# Nanobody mutations at a ClpS core domain

The target, a ClpS core domain-containing protein from unclassified Bacteroidota: MTEHSNKPKYTESFLFKDKSAQNLILYNDDFNEFDFVVETLMKICEHNQEQAHQCALIAHLKGKSSVKTGSSLYLKPMKDALVDKGLTASIE

The starting nanobody (VHH): QVQLVESGGGLVQAGGSLRLSCAASGFTSSINIMAWFRRAPGKEREFVAAILWKSGFTFYTDSVKGRFTISRDHAKNTVSLQMNSLRPEDTAVYYCAADVSRGFGNGYSSFDYWGQGTRVTVSA

Structure prediction before any mutation:
């Protein structure tokens, strides 16, 4: 009987346990138009119109807004897509 | 010429109410956001409330949530601030401000147009 099989197999549940605490943060900027930001949040972060307008307004007025929460694995594709659209975003 | 004209300020007892109004005229660019700011004696101007002109979504500073309500009337080109349960700490000159569709940034410095202010005094 071989002992090499005692390596833990990764399970999807293991990956999901530690990651609900992070935030995708959108920062304001002077280059993008407000309506473009709203549409981009709806497309990339799956916001409805109310969420996207509220987050864009908060970022505009206060400098930044949390636009999604979750694991870094879940958030990173969204962050990269926002940055590809010319927005300033980070996982914090 | 672009004008923002506030009205409705005055003296009121603590616990009372006032309704401020701001009439906007002369705008050739689309207004994006209308807001109220205030300046208390000896303090810097602070944000009070904002409304997205088109959609109607609102945002409030924490100290006024549940007491103040911002609203707009497209037909009259006005924004209003209903102020209930007033406290002496709300004593200030209140300013109406407009942010035209210039972009997505710079916080409170994005407001290019300002009214002359209306004084609100809340006595104990």
């Amino acid at each position: 009987m071989t002992e090499h099989s005692n390596k833990p197999k990764y399970t999807e549940s293991f990956l999901f346990k530690d990651k609900s605490a992070q935030n995708l943060i959108l920062y304001n900027d002077d280059f993008n138009e407000f309506d473009f930001v709203v549409e981009t949040l709806m497309k990339i972060c799956e916001h409805n119109q109310e969420q996207a307008h509220q987050c864009a307004l908060i970022a505009h007025l206060k400098g930044k807004s949390s636009v999604k929460t979750g694991s870094s694995l879940y958030l990173k594709p969204m962050k990269d897509a926002l940055v590809d659209k010319g927005l300033t975003a980070s996982i914090e | 010429q672009v004008q923002l004209v506030e009205s409705g300020g005055g003296l009121v007892q603590a616990g009372g109410s006032l309704r401020l109004s701001c009439a906007a005229s002369g705008f050739t660019s689309s207004i994006n956001i209308m807001a109220w700011f205030r300046r208390a004696p000896g303090k810097e101007r602070e944000f009070v409330a904002a409304i997205l002109w088109k959609s109607g979504f609102t945002f409030y500073t924490d100290s006024v949530k549940g007491r103040f309500t911002i609203s707009r009337d497209h037909a009259k080109n006005t924004v209003s601030l209903q102020m209930n349960s007033l406290r002496p700490e709300d004593t200030a000159v209140y300013y109406c401000a407009a942010d035209v569709s210039r972009g997505f940034g710079n916080g409170y410095s994005s407001f290019d147009y300002w009214g002359q202010g209306t004084r609100v005094t809340v006595s104990a």

The site combines helical target residues, including F34, V37 and much of H53 to K62, with a strand and loop running from L26 to E33. In the starting design, the binder's CDR3 places F104 between these elements, while CDR2 lies against target H53, L57 and I58.

All structures and changes in binding here come from computation, not experiment. Numbering is sequential along each chain and follows no antibody scheme. Each step mutates the parent, meaning the best binder design so far.

## Step 1: I33L

I33L in CDR1 gives a predicted loss. The parent's isoleucine rests against target L57, whereas the leucine variant cannot be placed reliably. Both side chains are hydrophobic and equal in size, so branching may matter here.

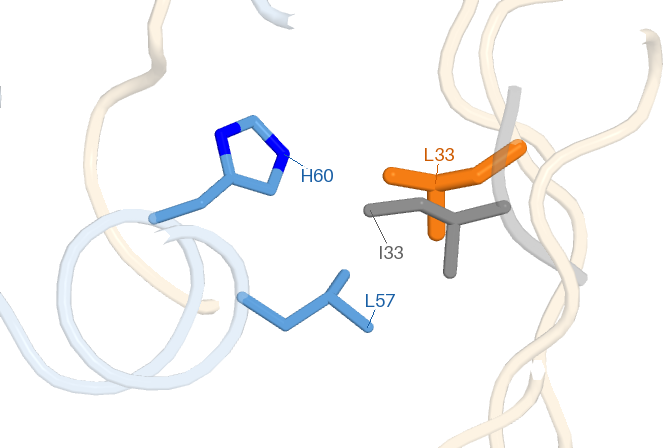
Binder I33L near target L57 and H60, with the old side chain gray, the new one orange and target residues blue. Here and below, any dashes link polar atoms that lie close in one sampled model; the text counts only contacts that most of the models share.

## Step 2: F57H, Y108Q and S110L

With F57H, Y108Q and S110L together, the modelled interface deteriorates. In the parent, F57 covers target Q49, E50 and H53, Y108 meets target L61, and S110 hydrogen-bonds to target H60. The variant's binding geometry is uncertain, and the loss cannot be assigned to any one mutation.

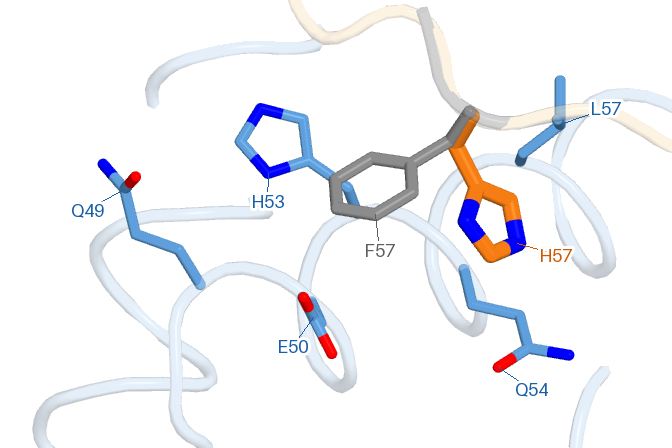
F57H, overlaid on the parent's pose, near target Q49, E50 and H53.

## Step 3: F104R

F104R in CDR3 brings a predicted loss. The phenylalanine sits among target L26, N28, F34, V37, A56, A59 and H60, and its backbone bonds to those of target D29 and N32. No dependable pose emerges with arginine, whose charge probably suits this largely hydrophobic pocket poorly.

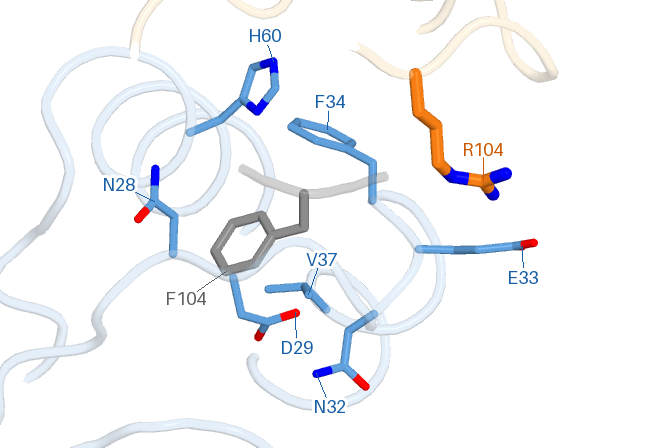
F104R, overlaid on the parent's pose, near target F34, V37 and H60.

## Step 4: L52Q

L52Q in CDR2 leaves the modelled interface about level, so leucine stays. Leucine touches target F34, H53 and L57, while glutamine keeps only F34. The other contacts apparently contribute little in this parent.

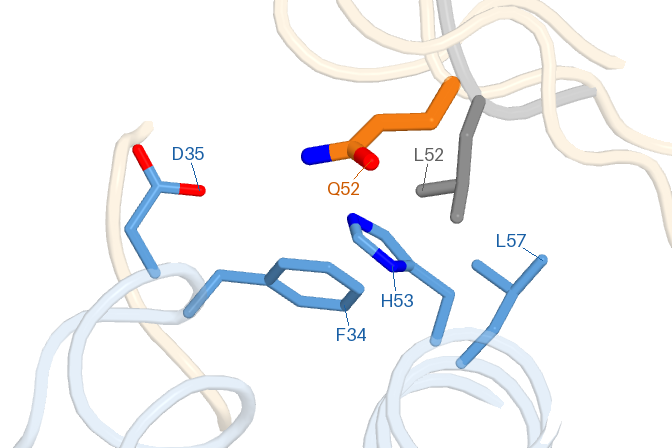
L52Q beside target F34, H53 and L57.

## Step 5: F104H

The modelled interface deteriorates with F104H. Phenylalanine occupies the pocket around target V37 and A56, but the histidine variant has no trustworthy placement. A ring alone seems insufficient when it is smaller and more polar.

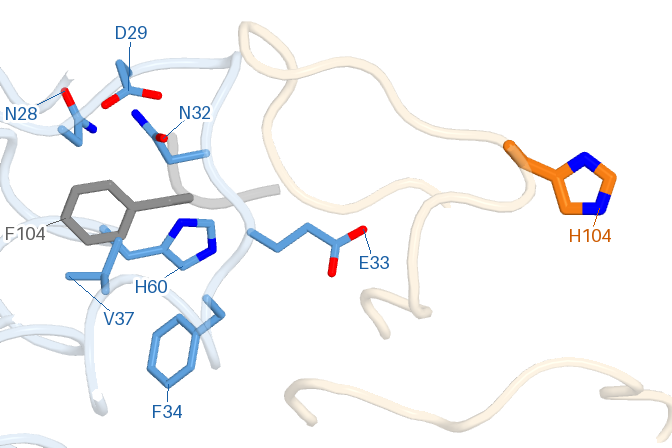
F104H, superimposed on the parent's pose, near target F34, V37 and H60.

## Step 6: N32H

N32H in CDR1 produces a large predicted gain and is carried forward. Asparagine only grazes target F34, whereas histidine packs against it. An imidazole offers the phenyl ring a broader surface than an amide does, which plausibly explains the gain. It comes despite the loss of backbone hydrogen bonds from binder F104 to target D29 and from binder G105 to target H60.

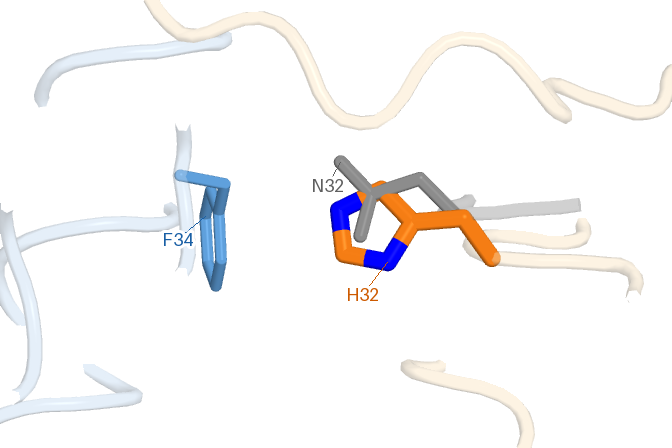
Binder N32H beside target F34.

## Step 7: T58L

T58L in CDR2 makes little predicted difference and is not kept. Either residue hydrogen-bonds to target Q54 through its backbone, which may make the side chain unimportant. The bonds lost in step 6 return without evident benefit.

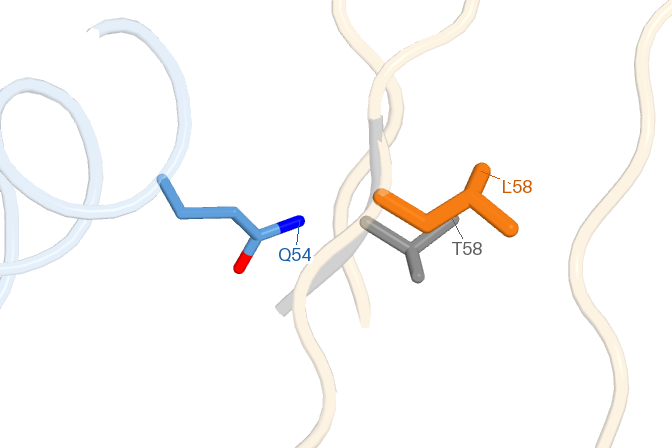
T58L next to target Q54.

## Step 8: A50I

A predicted loss follows A50I in CDR2. Alanine scarcely reaches target L61, while isoleucine presses on target L57 and L61. However, binder F47 and F111 lose their packing against L61, and binder F59 loses target K62. The added bulk appears to displace its neighbours.

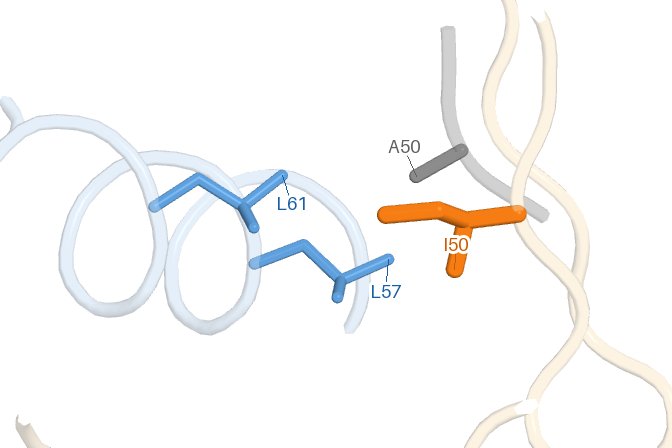
A50I beside target L57 and L61.

## Step 9: Y108V

The modelled interface holds steady with Y108V, and the parent stands. Tyrosine lies against target L61 and hydrogen-bonds to target K62, while valine makes no lasting contact. Binder residues 104 to 106 gain hydrogen bonds to the target, which may compensate.

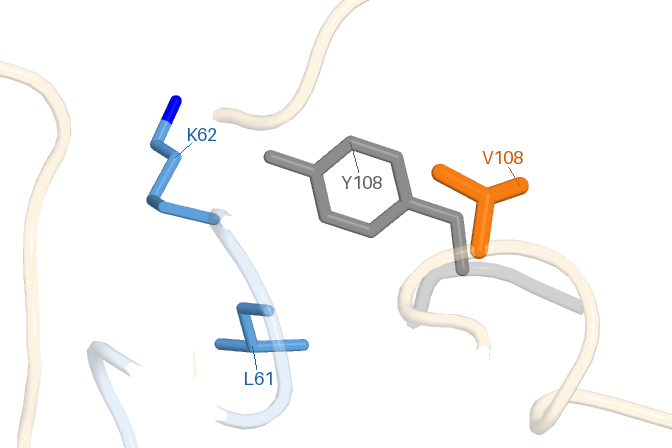
Y108V near target L61 and K62.

## Step 10: F104I

F104I causes a large predicted loss. In this parent the phenylalanine reaches as far as target L26 and Y27, but the isoleucine variant cannot be positioned with confidence. Hydrophobicity alone seems inadequate, perhaps because a short, branched side chain cannot fill the space as a flat ring does.

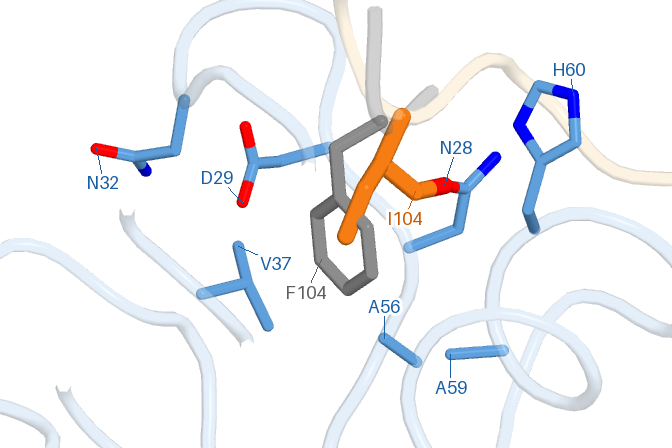
F104I with target V37, A56, A59 and H60.

## Step 11: G105Y

The modelled interface deteriorates sharply with G105Y. Glycine makes backbone hydrogen bonds to target N28 and D29. Tyrosine keeps the D29 bond, exchanges N28 for target H60 and adds packing against target D30. These contacts do not explain the loss, though the loop may need glycine's conformational freedom.

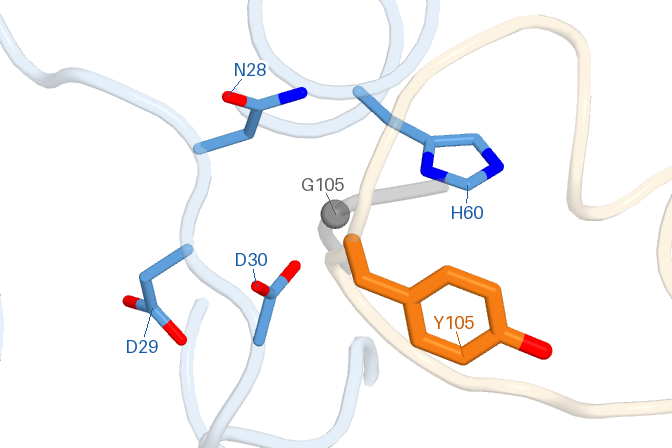
G105Y among target N28, D29, D30 and H60.

## Step 12: N106Q

N106Q yields neither a clear predicted gain nor a loss, and is set aside. Asparagine brushes target D30 and H60, and glutamine brushes target N28 and D30. The longer amide still makes only marginal contact.

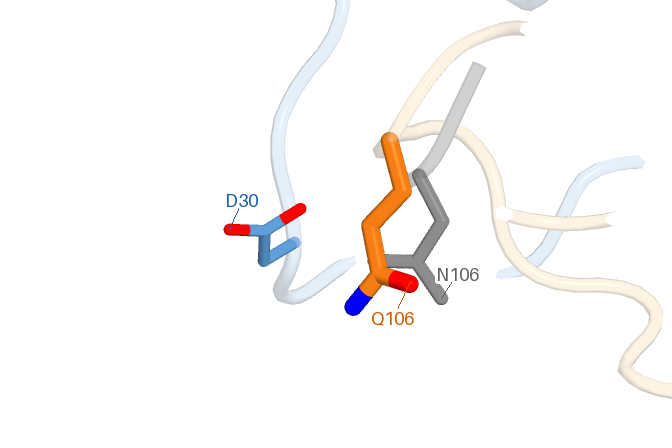
N106Q near target D30.

## Step 13: N106G

With N106G the modelled interface improves, and this variant becomes the parent. Glycine, like asparagine, hardly touches the target, but the backbone bonds from binder F104 to target D29 and binder G105 to target H60 return. Glycine may let the loop settle more easily. The same bonds bring no net gain in steps 7 and 9, so they are unlikely to be the whole explanation.

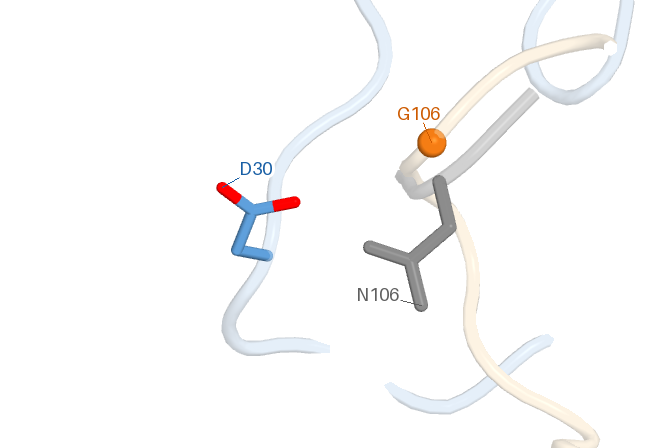
N106G near target D30.

## Step 14: S55A

S55A in CDR2 is predicted to be about neutral, and serine stays. Both residues only skim target H53, suggesting that the hydroxyl adds little here.

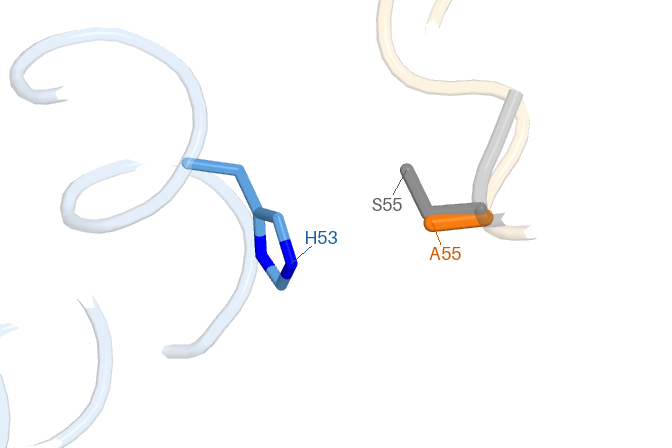
S55A beside target H53.

## Step 15: D99I

D99I in CDR3 results in a large predicted loss. Aspartate hydrogen-bonds to target H60, which an isoleucine side chain cannot do, and the variant has no reliable pose. With this parent's surrounding residues, that bond may help position CDR3.

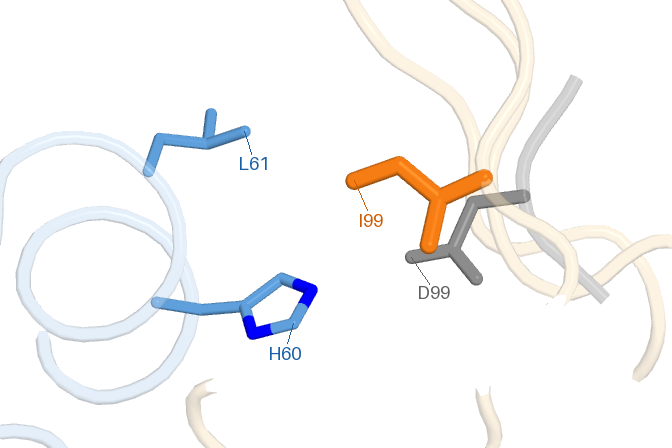
D99I near target H60 and L61.

## Step 16: G103T

G103T leaves the modelled interface much as it is and is not retained. Glycine lightly touches target N32, F34 and H60, and threonine adds a glancing contact with target E33. Binder F104 also gains packing against target N32. There seems to be room for a small side chain, but little advantage.

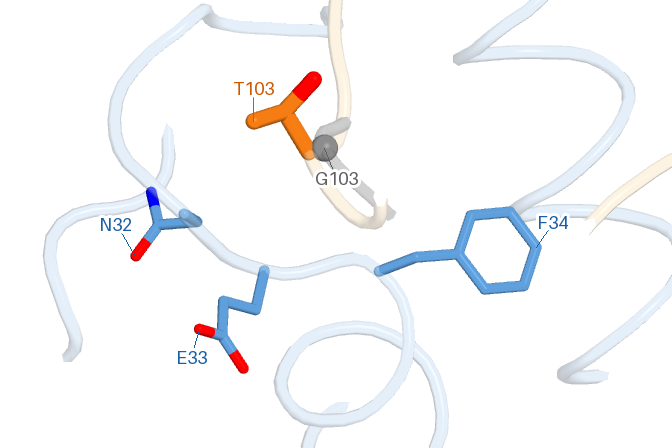
G103T alongside target N32, E33 and F34.

## Step 17: I33H, F57V and F104W

Combining I33H, F57V and F104W makes the modelled interface deteriorate markedly. In the parent, I33 grazes target L57 and H60, F57 rests on target E50 and H53, and F104 fills the pocket. The variant's placement is unresolved. Tryptophan may be too large for the pocket, but its effect cannot be separated from the others.

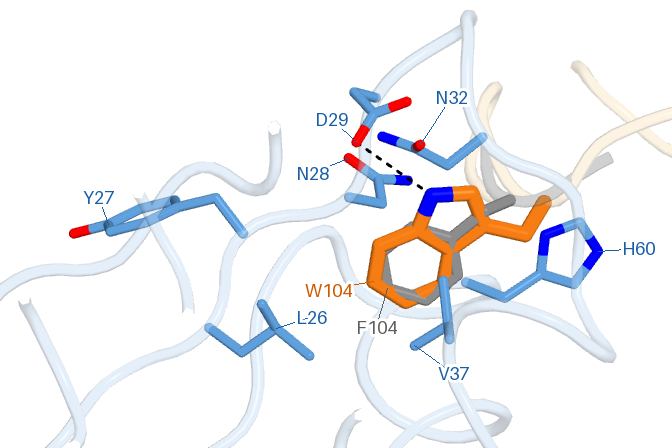
F104W with target L26, Y27, V37 and H60.

## Step 18: F57A, D99I and V100T

F57A, D99I and V100T together give a predicted gain, and all three are carried forward. Binder A57 keeps target H53 but gives up target E50. Binder I99 trades the hydrogen bond for faint contact with target H60 and L61, and position 100 has no stable target contact before or after.

Elsewhere, binder I33 now packs against target L57, binder S55 against target H53, and the F104 backbone bonds to target H60. Meanwhile F104 loses its packing with target Y27 and its bond to target D29, and binder S110 loses its bond to H60. Since D99I alone gives a large predicted loss, its effect evidently depends on one or both accompanying mutations. The binder may seat itself differently, but no single mutation can take the credit.

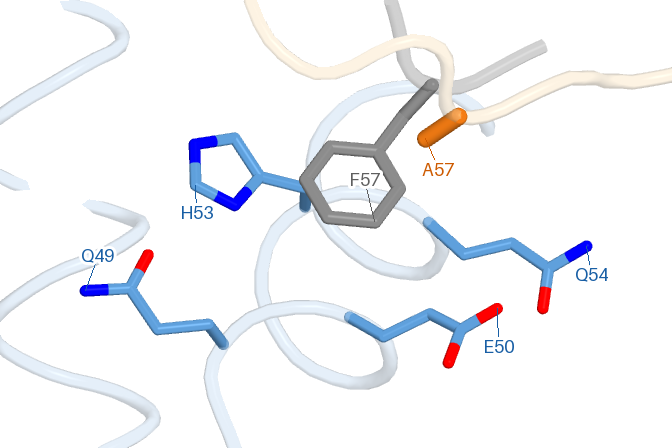
F57A near target Q49, E50, H53 and Q54.

## Step 19: G107E

G107E leads to a large predicted loss, so glycine stays. Its backbone hydrogen-bonds to that of target H60, whereas the glutamate variant finds no convincing pose. So close an approach may leave little room for a long, charged side chain.

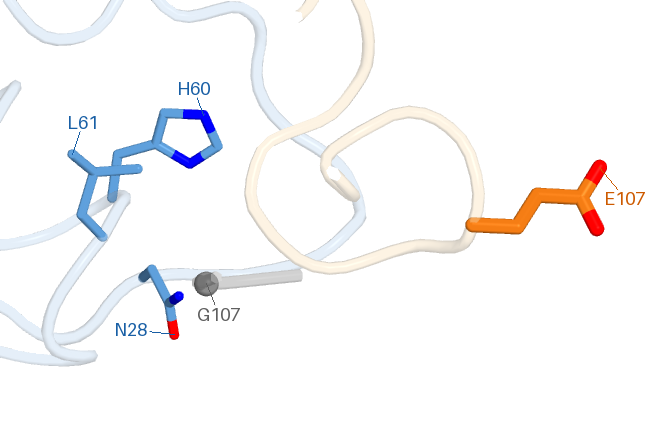
G107E, overlaid on the parent's pose, near target N28, H60 and L61.

## The design with N32H, F57A, D99I, V100T and N106G

The best design comes from step 18. It shows a large predicted gain over the start, and its interface is modelled with confidence.

Its sequence: QVQLVESGGGLVQAGGSLRLSCAASGFTSSIHIMAWFRRAPGKEREFVAAILWKSGATFYTDSVKGRFTISRDHAKNTVSLQMNSLRPEDTAVYYCAAITSRGFGGGYSSFDYWGQGTRVTVSA

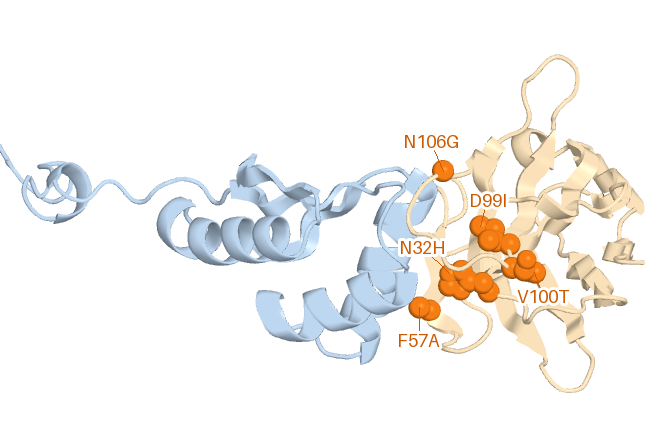
The final complex, with the target pale blue, the binder pale orange and side chains that differ from the start as orange spheres.

## What this target wants from a binder

The predictions favor phenylalanine at binder position 104, in the pocket lined by target L26, V37, A56 and A59. They also favor glycines at 105 to 107, where the loop's backbone bonds to target D29 and H60. Binder R102 adds a salt bridge to target D35 in the final model, though no step tests it.

Around the pocket, the preferred residues are histidine at binder 32 against target F34, isoleucine at 33 against target L57, and a small side chain at 50. Binder F59, Y108 and F111 cover the target helix from L57 to K62, although 108 tolerates valine. Alanine at binder 57, isoleucine at 99 and threonine at 100 are supported only as a set.

The predictions argue against charged, polar or branched replacements for F104, bulk at 50 or 105, glutamate at 107, and D99I on its own.